# Side-chain requirements for a nanobody against a nucleoplasmin-like domain

A site that mixes charged groups with exposed hydrophobic side chains poses a chemical problem: a binder must cover the nonpolar surface without stranding nearby charges away from water. The target here, a nucleoplasmin-like domain-containing protein from Mesangiospermae, presents such a site across several strands and loops. The binder is a 123-residue nanobody (VHH). All structures and effects on binding described here are computed predictions, not laboratory measurements.

Target sequence: MEFWGIEVKPGETVKCEPGDDKYLHLSQASLGESKKDKGNESVPVYLKFDDKQLVIGTLSADKCPQITYDLVFEKEFELSHSWKKGSVFFVGYKTEIPDEGYPF

Starting nanobody sequence: QVQLQESGGGLVQPGGSLRLSCAASGDVVLILIVGWYRQAPGHQRELVAVKVLTREAKYTESVKGRFTISRDNARKMVYLQMNSLKPEDTAVYYCNALQLVNRGGDLEEEDYWGQGTQVTVSS

Here is the predicted structure of the unmutated complex.
Amino acid sequence: MEFWGIEVKPGETVKCEPGDDKYLHLSQASLGESKKDKGNESVPVYLKFDDKQLVIGTLSADKCPQITYDLVFEKEFELSHSWKKGSVFFVGYKTEIPDEGYPF
Amino acid sequence: QVQLQESGGGLVQPGGSLRLSCAASGDVVLILIVGWYRQAPGHQRELVAVKVLTREAKYTESVKGRFTISRDNARKMVYLQMNSLKPEDTAVYYCNALQLVNRGGDLEEEDYWGQGTQVTVSS
Repeated sequence: MEFWGIEVKPGETVKCEPGDDKYLHLSQASLGESKKDKGNESVPVYLKFDDKQLVIGTLSADKCPQITYDLVFEKEFELSHSWKKGSVFFVGYKTEIPDEGYPF
Repeated sequence: QVQLQESGGGLVQPGGSLRLSCAASGDVVLILIVGWYRQAPGHQRELVAVKVLTREAKYTESVKGRFTISRDNARKMVYLQMNSLKPEDTAVYYCNALQLVNRGGDLEEEDYWGQGTQVTVSS
């Protein structure tokens, strides 16, 4: 089990890959720092997986600065958000599955 | 202890087809590794096909091009499509899976076997 984390900047879409023989647990999204008072604007968080784009939560500085997830990925996915004032940080972990040494 | 439920075995003529199915219980978050094994009378159990996450499936030489392993993650189902069956394919077929299971909020990797299903190809 290894730590995984990324920063997603304003206007950025980040491709996330578990890696060969791994799965990725997405555990939390959090609003980053802002140079000015964050206000109460709504920040949808987007996930693209299997050619579908979904909103997986809405962050706001005053009411919901972080969201906990229990999402597991075996293949690549994409993360983005609508916040223009700063970054959203995503954290979780990757786990390797054992090499079983199959005869072929 | 979550069990695998196998189905689809039976008696078939040479050149025929069968589709084996293996159902995981509802506690499964993700099937990590899936394998089909077979055991004929007087022989050791042998691996027939294996699928590890997103890797290409691998097959023992005697079934390549005839057998296809697949899975349906949404339904937590694993399949073995067996085409062009031969008398030498006669065996008890076992499903094996390494699964990611949610146990009271903890994710655990657990290895399970089915009870086996008989496949008989008449000569």

Numbering is sequential along each chain and follows no antibody convention. Each candidate is built on and compared with the reference, meaning the best design so far, initially the starting nanobody.

## The CDR3 and CDR2 contacts

The first candidate carries N to R at position 102 and is predicted to bind more strongly than the reference. In CDR3, N102 only grazes target D70, whereas R102 forms a salt bridge with it. The longer, positively charged side chain probably supplies both the reach and the charge that this carboxylate needs. The substitution is carried forward.

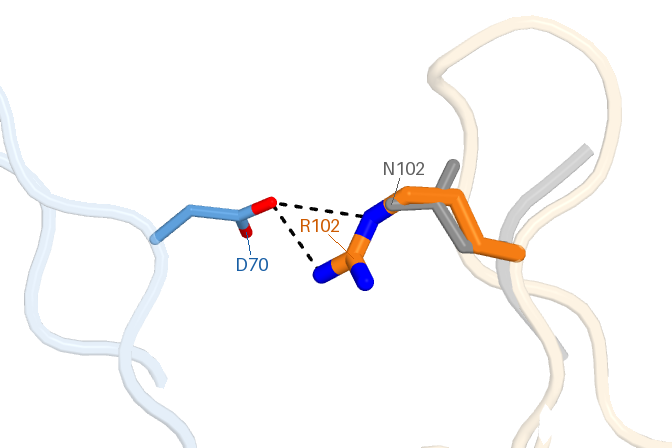
N to R at position 102 beside target D70, with the old side chain gray, the new one orange and the target blue. Throughout, dashed lines are the polar contacts of just the one model drawn; the text counts only contacts that most of the models share.

T to V at position 54, tested with Q to A at position 99, should come out ahead of the reference in predicted binding. In CDR2, V54 keeps the threonine's contact with target K75 and adds target D20, while binder R55 trades its salt bridge to target D21 for packing and a backbone hydrogen bond at D20. Position 99 in CDR3 has no consistent target contact in either form. Replacing a hydroxyl with a methyl may improve packing at position 54, but neither substitution is isolated. Both are retained.

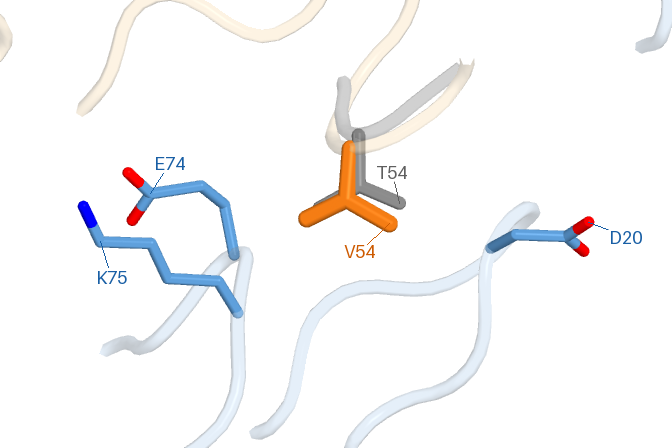
T to V at position 54, with target D20, E74 and K75.

With E to R at position 56, binding is expected to decrease relative to the reference. Neither side chain engages the target steadily. Binder R55 returns from target D20 to its salt bridge with D21, and binder R71 gains one with target E74. The charge reversal may act indirectly on CDR2, but these contacts do not explain the decline.

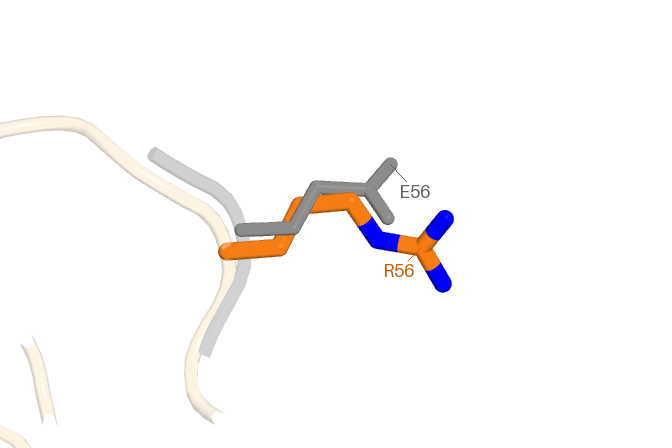
E to R at position 56, with no target residue near enough to draw.

The pairing of V to I at position 52 with A to T at position 57 is predicted to weaken the interaction greatly. In the reference CDR2, V52 lightly brushes target I97 and Y102, and A57 has no stable target partner. Both substitutions add bulk, but the candidate cannot be placed reliably on the target, so its contacts are unknown.

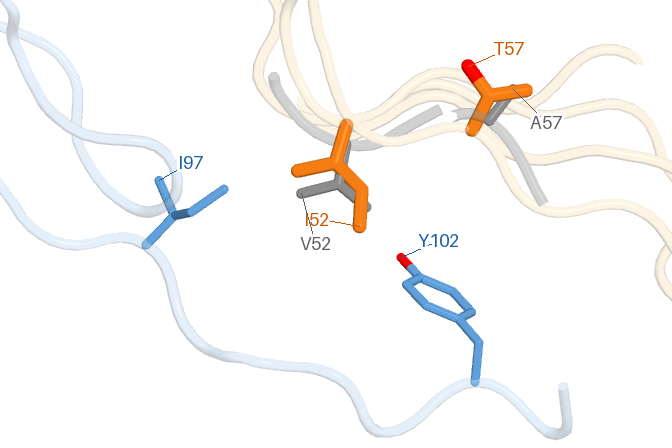
V to I at position 52 and A to T at position 57, overlaid on the reference pose with target I97 and Y102.

The modelled effect of L to M at position 53 with Y to D at position 59 is strongly detrimental. In CDR2, L53 rests against target D21, K22 and I97, while Y59 skims target F104. No dependable binding geometry emerges for the candidate. Either the loss of leucine's branched shape or the exchange of a ring for a negative charge could be responsible.

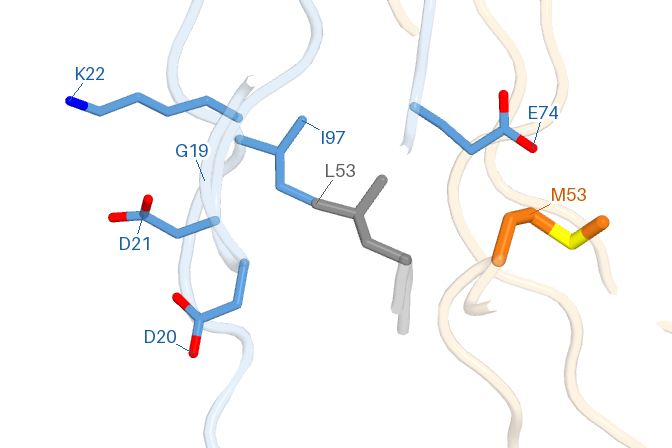
L to M at position 53, overlaid on the reference pose with target residues including D21, K22 and I97.

Assessed alone, A to T at position 57 gives predicted binding far weaker than that of the reference. The bound arrangement is again uncertain, so this substitution could by itself account for the earlier paired result. Because binder A57 makes no steady contact with the target, the larger, beta-branched threonine may disturb the conformation of CDR2 itself.

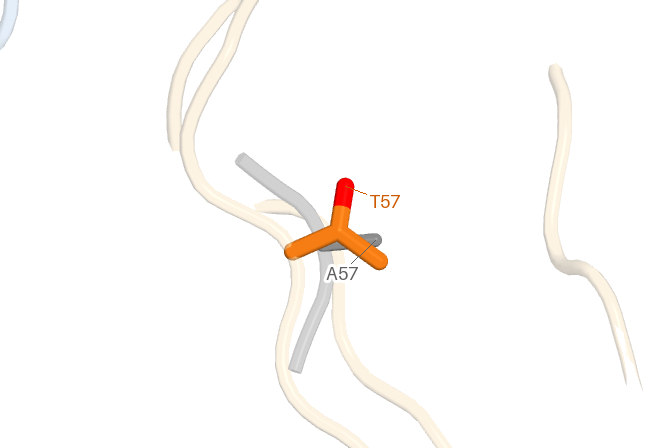
A to T at position 57, overlaid on the reference pose, with no target residue near enough to draw.

The candidate with L to Y at position 100 is predicted to bind much more weakly than the reference. In CDR3, L100 lies against target Y23 and V72, a nonpolar patch suited to leucine. Tyrosine yields no reliable placement, possibly because its long, rigid ring and hydroxyl do not fit there.

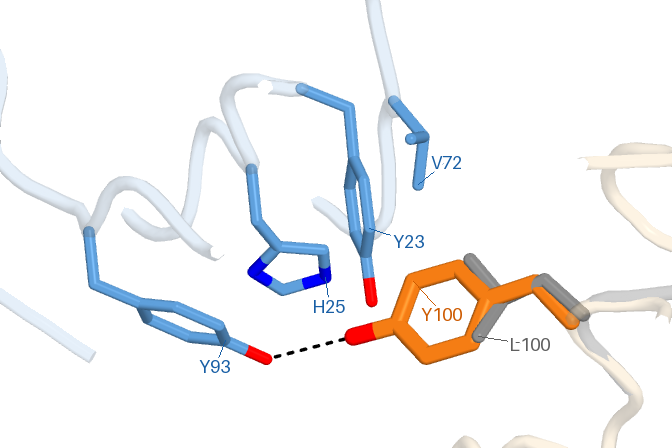
L to Y at position 100, with target Y23, H25, V72 and Y93.

## The CDRs against the target's strands and acidic loops

L to F at position 30, tested with R to K at position 55, should come out ahead of the reference in predicted binding. In CDR1, F30 covers target V72 and E74 as leucine does, but offers a broader surface. In CDR2, K55 gives up the arginine's contacts with target D20 and forms salt bridges with target D21 and D99, linking separate acidic loops.

Nearby, binder V29 moves from target V72 to D70, binder V54 moves from target D20 to E74, and binder N73 loses its hydrogen bond to target E74. Both aromatic packing and charge pairing may contribute to the gain. This candidate becomes the reference.

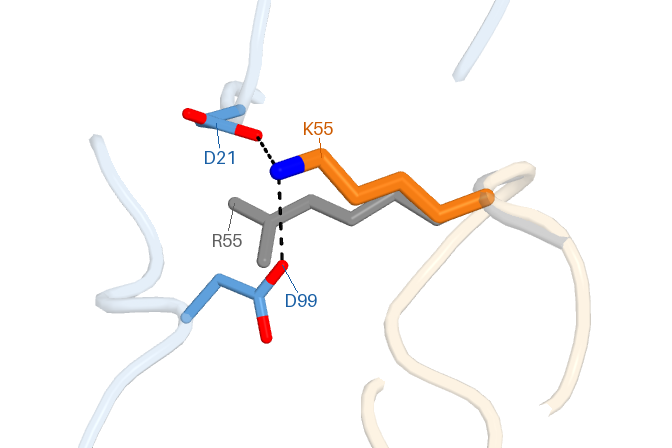
R to K at position 55 with target D21 and D99, the earlier binder overlaid on the new pose.

L to F at position 53 is predicted to weaken the interaction sharply. Binder F53 keeps the leucine's contacts with target K22 and I97, loses D21, and reaches Y23 and E74. Binder E109 stops packing against target Y23, although binder V52 and L98 pick up target Y102 and P98, respectively. The ring seems to rearrange a region that already fits leucine, showing that new contacts need not mean a better fit.

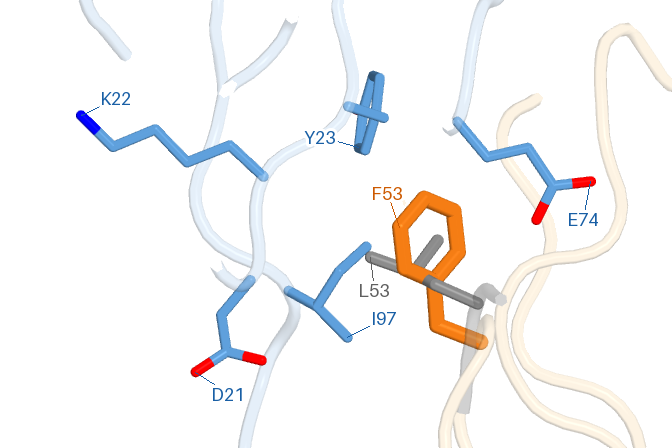
L to F at position 53, with target D21, K22, Y23, E74 and I97.

The computed effect of V to E at position 50 with L to E at position 107 is severely detrimental. In the reference, V50 of CDR2 meets target Y102 and F104, and L107 of CDR3 meets target H25 and Y93. The candidate has no trustworthy bound structure. Burying carboxylates against these rings on an already acidic target is probably costly, though the substitutions cannot be judged separately.

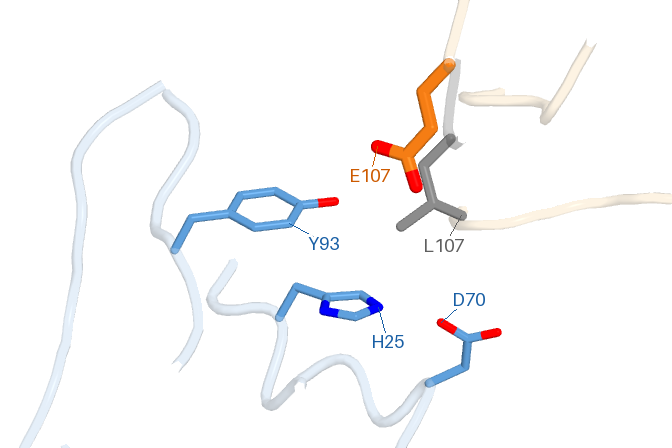
L to E at position 107, overlaid on the reference pose with target H25, D70 and Y93.

For I to L at position 33, predicted binding is weaker than that of the reference. This CDR1 side chain shifts from target I97 to Y102, leaving binder V52 and L98 to contact I97. Further away, binder V29 loses target D70 and binder L107 loses target Y93. Moving the side-chain branch preserves hydrophobicity but may alter how the nanobody sits.

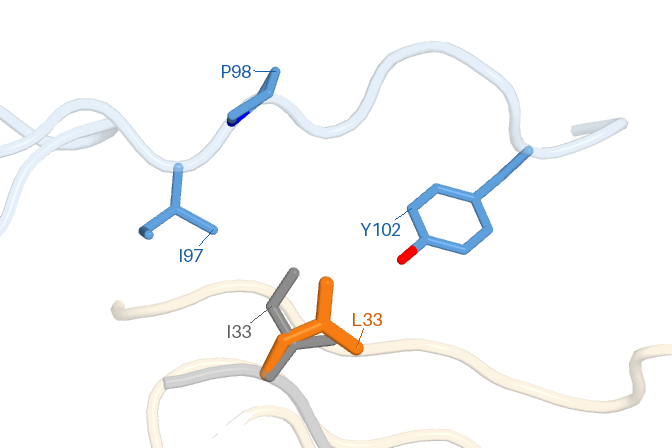
I to L at position 33, with target I97, P98 and Y102.

The candidate combining F to I at position 30 and L to V at position 32 is predicted to bind far more weakly than the reference. Binder I30 retains target V72 but exchanges E74 for Y23, while binder V32 retains target Y23 and adds I97. Among other shifts, binder V29, K55 and L107 lose their packing against target D70, D99 and Y93, respectively. The smaller, beta-branched residues may reseat CDR1 at the expense of the surrounding interface.

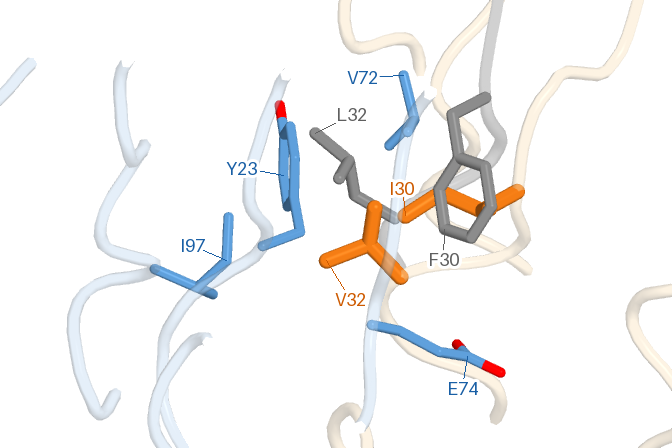
F to I at position 30 and L to V at position 32, with target Y23, V72, E74 and I97.

Tested alone, F to L at position 30 should fall behind the reference in predicted binding. Binder L30 touches target E74 but not V72, which binder V29 and L100 now contact, and binder K55 loses its salt bridge to target D99. This reversion isolates a contribution from phenylalanine, whose ring may span the strand surface and help position neighboring loops.

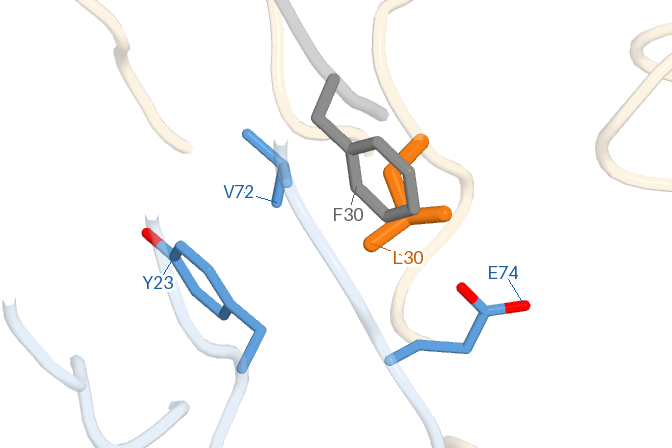
F to L at position 30, with target Y23, V72 and E74.

## The target's aromatic tail and the surface around its Y23 and I97

With K to F at position 58, binding is expected to drop far below that of the reference. In CDR2, K58 lies against target F104, plausibly through its methylene chain. Although phenylalanine could in principle stack there, the candidate finds no well-defined pose. The flexibility or charge of lysine may matter more than added hydrophobicity.

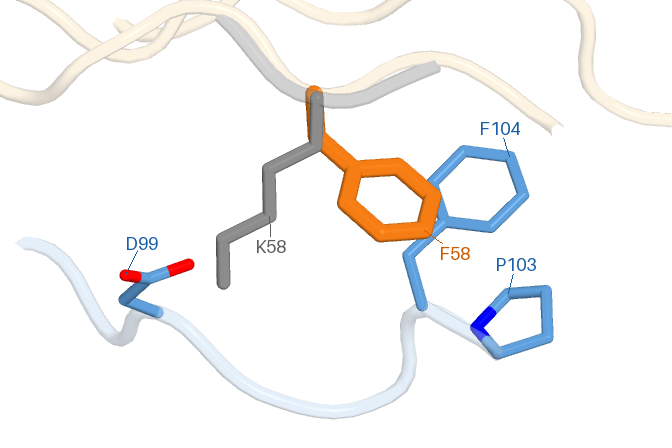
K to F at position 58, overlaid on the reference pose with target D99, P103 and F104.

Y to H at position 59, together with E to N at position 109, is predicted to weaken the interaction greatly. Binder Y59 has only a glancing contact with target F104, whereas E109 of CDR3 rests on target Y23 and hydrogen-bonds to it. The shorter asparagine might not reach that partner, but the candidate's placement is unresolved and either substitution could be at fault.

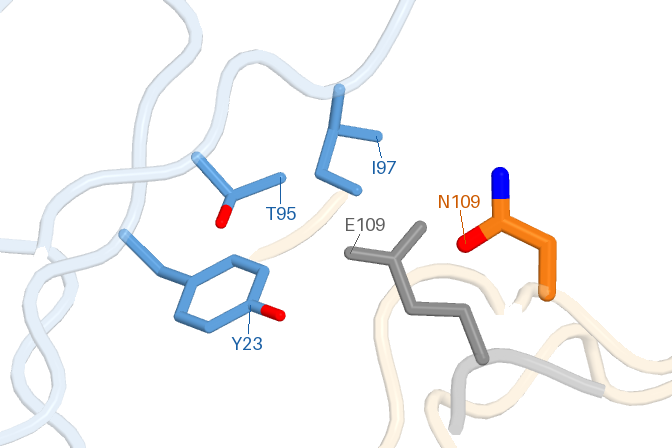
E to N at position 109, overlaid on the reference pose with target Y23, T95 and I97.

The modelled effect of F to Y at position 30 with Y to N at position 59 is strongly detrimental. The first adds a hydroxyl to the ring covering target V72 and E74, and the second removes the ring near target F104. No reliable complex is obtained. Every replacement of binder Y59 so far shares this result, suggesting a structural role, although none is tested alone.

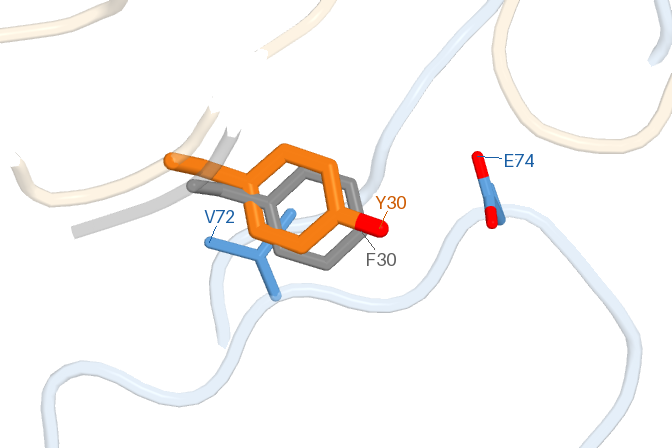
F to Y at position 30, overlaid on the reference pose with target V72 and E74.

For I to M at position 33, predicted binding is on par with that of the reference. Like leucine, methionine shifts from target I97 to Y102 while binder V52 takes up I97. Here, however, the contacts with target D70 and Y93 survive, perhaps because the unbranched chain adapts more easily. The reference keeps I33.

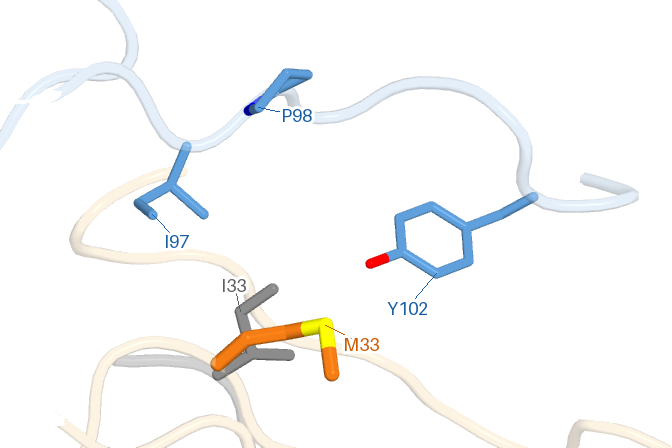
I to M at position 33, with target I97, P98 and Y102.

The candidate carrying F to L at position 30 and E to Q at position 109 is predicted to bind more weakly than the reference. Binder L30 again loses target V72, while binder Q109 leaves target Y23 to contact I97 and hydrogen-bond to the backbone of target E96. Since the leucine is unfavorable alone, the effect of glutamine remains unclear.

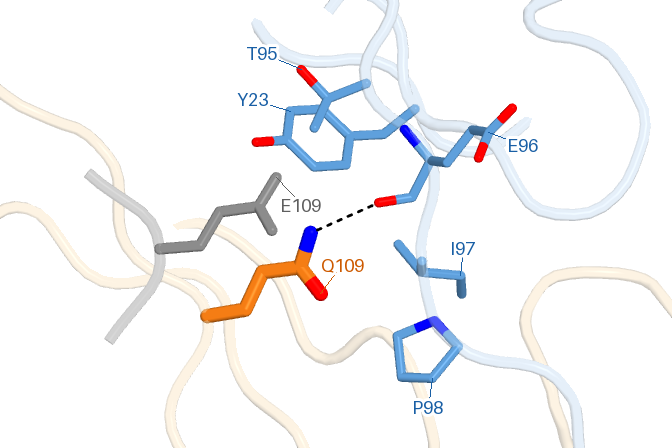
E to Q at position 109, with target Y23, T95, E96, I97 and P98.

V to N at position 52, tested with E to F at position 109, should fall far behind the reference in predicted binding. In the reference, binder V52 touches target D99 and binder E109 hydrogen-bonds to target Y23. Asparagine makes the former position polar, and phenylalanine cannot supply that hydrogen bond. With no credible pose for the pair, the cause stays uncertain.

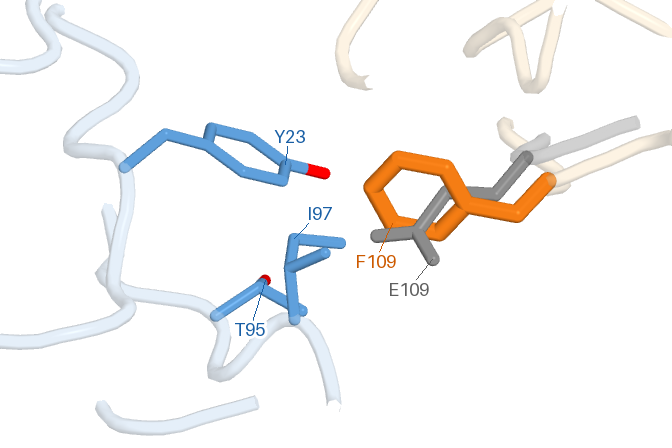
E to F at position 109, overlaid on the reference pose with target Y23, T95 and I97.

## The assembled interface

The best design overall combines L to F at position 30, T to V at position 54, R to K at position 55, Q to A at position 99 and N to R at position 102. Its interface is modelled with confidence, and its predicted binding is far better than that of the starting nanobody.

Final nanobody sequence: QVQLQESGGGLVQPGGSLRLSCAASGDVVFILIVGWYRQAPGHQRELVAVKVLVKEAKYTESVKGRFTISRDNARKMVYLQMNSLKPEDTAVYYCNALALVRRGGDLEEEDYWGQGTQVTVSS

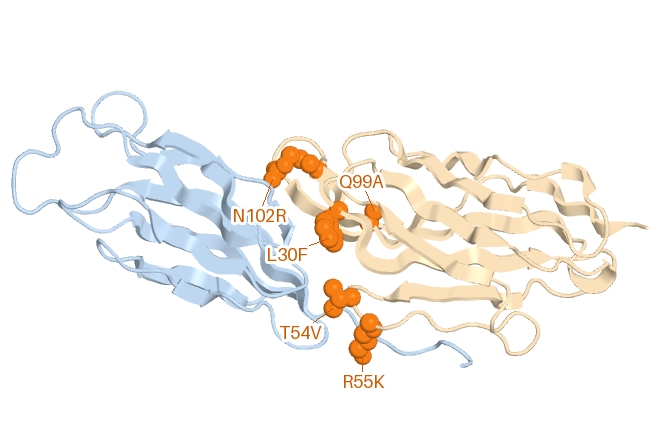
The final complex, with the target pale blue, the binder pale orange and side chains that differ from the start as orange spheres.

The predictions favor positive side chains placed directly against target carboxylates: binder R102 at target D70, K55 at target D21 and D99, and framework R71 at target E74. They also favor closely fitted hydrophobic residues, with phenylalanine at position 30, leucine at positions 53 and 100, and isoleucine or methionine at position 33. Binder L47, V50, K58 and T60 hold the target's aromatic tail, binder L32 and the hydrogen-bonding E109 engage target Y23, and binder L107 covers target H25 and Y93.

The predictions disfavor the aromatic replacements tried at binder positions 53, 58 and 100, as well as threonine at 57 and arginine at 56, even though those last two positions lack steady target contacts. On the weaker evidence of paired substitutions, they also argue for keeping binder Y59 and E109 and avoiding acidic side chains at positions 50 and 107.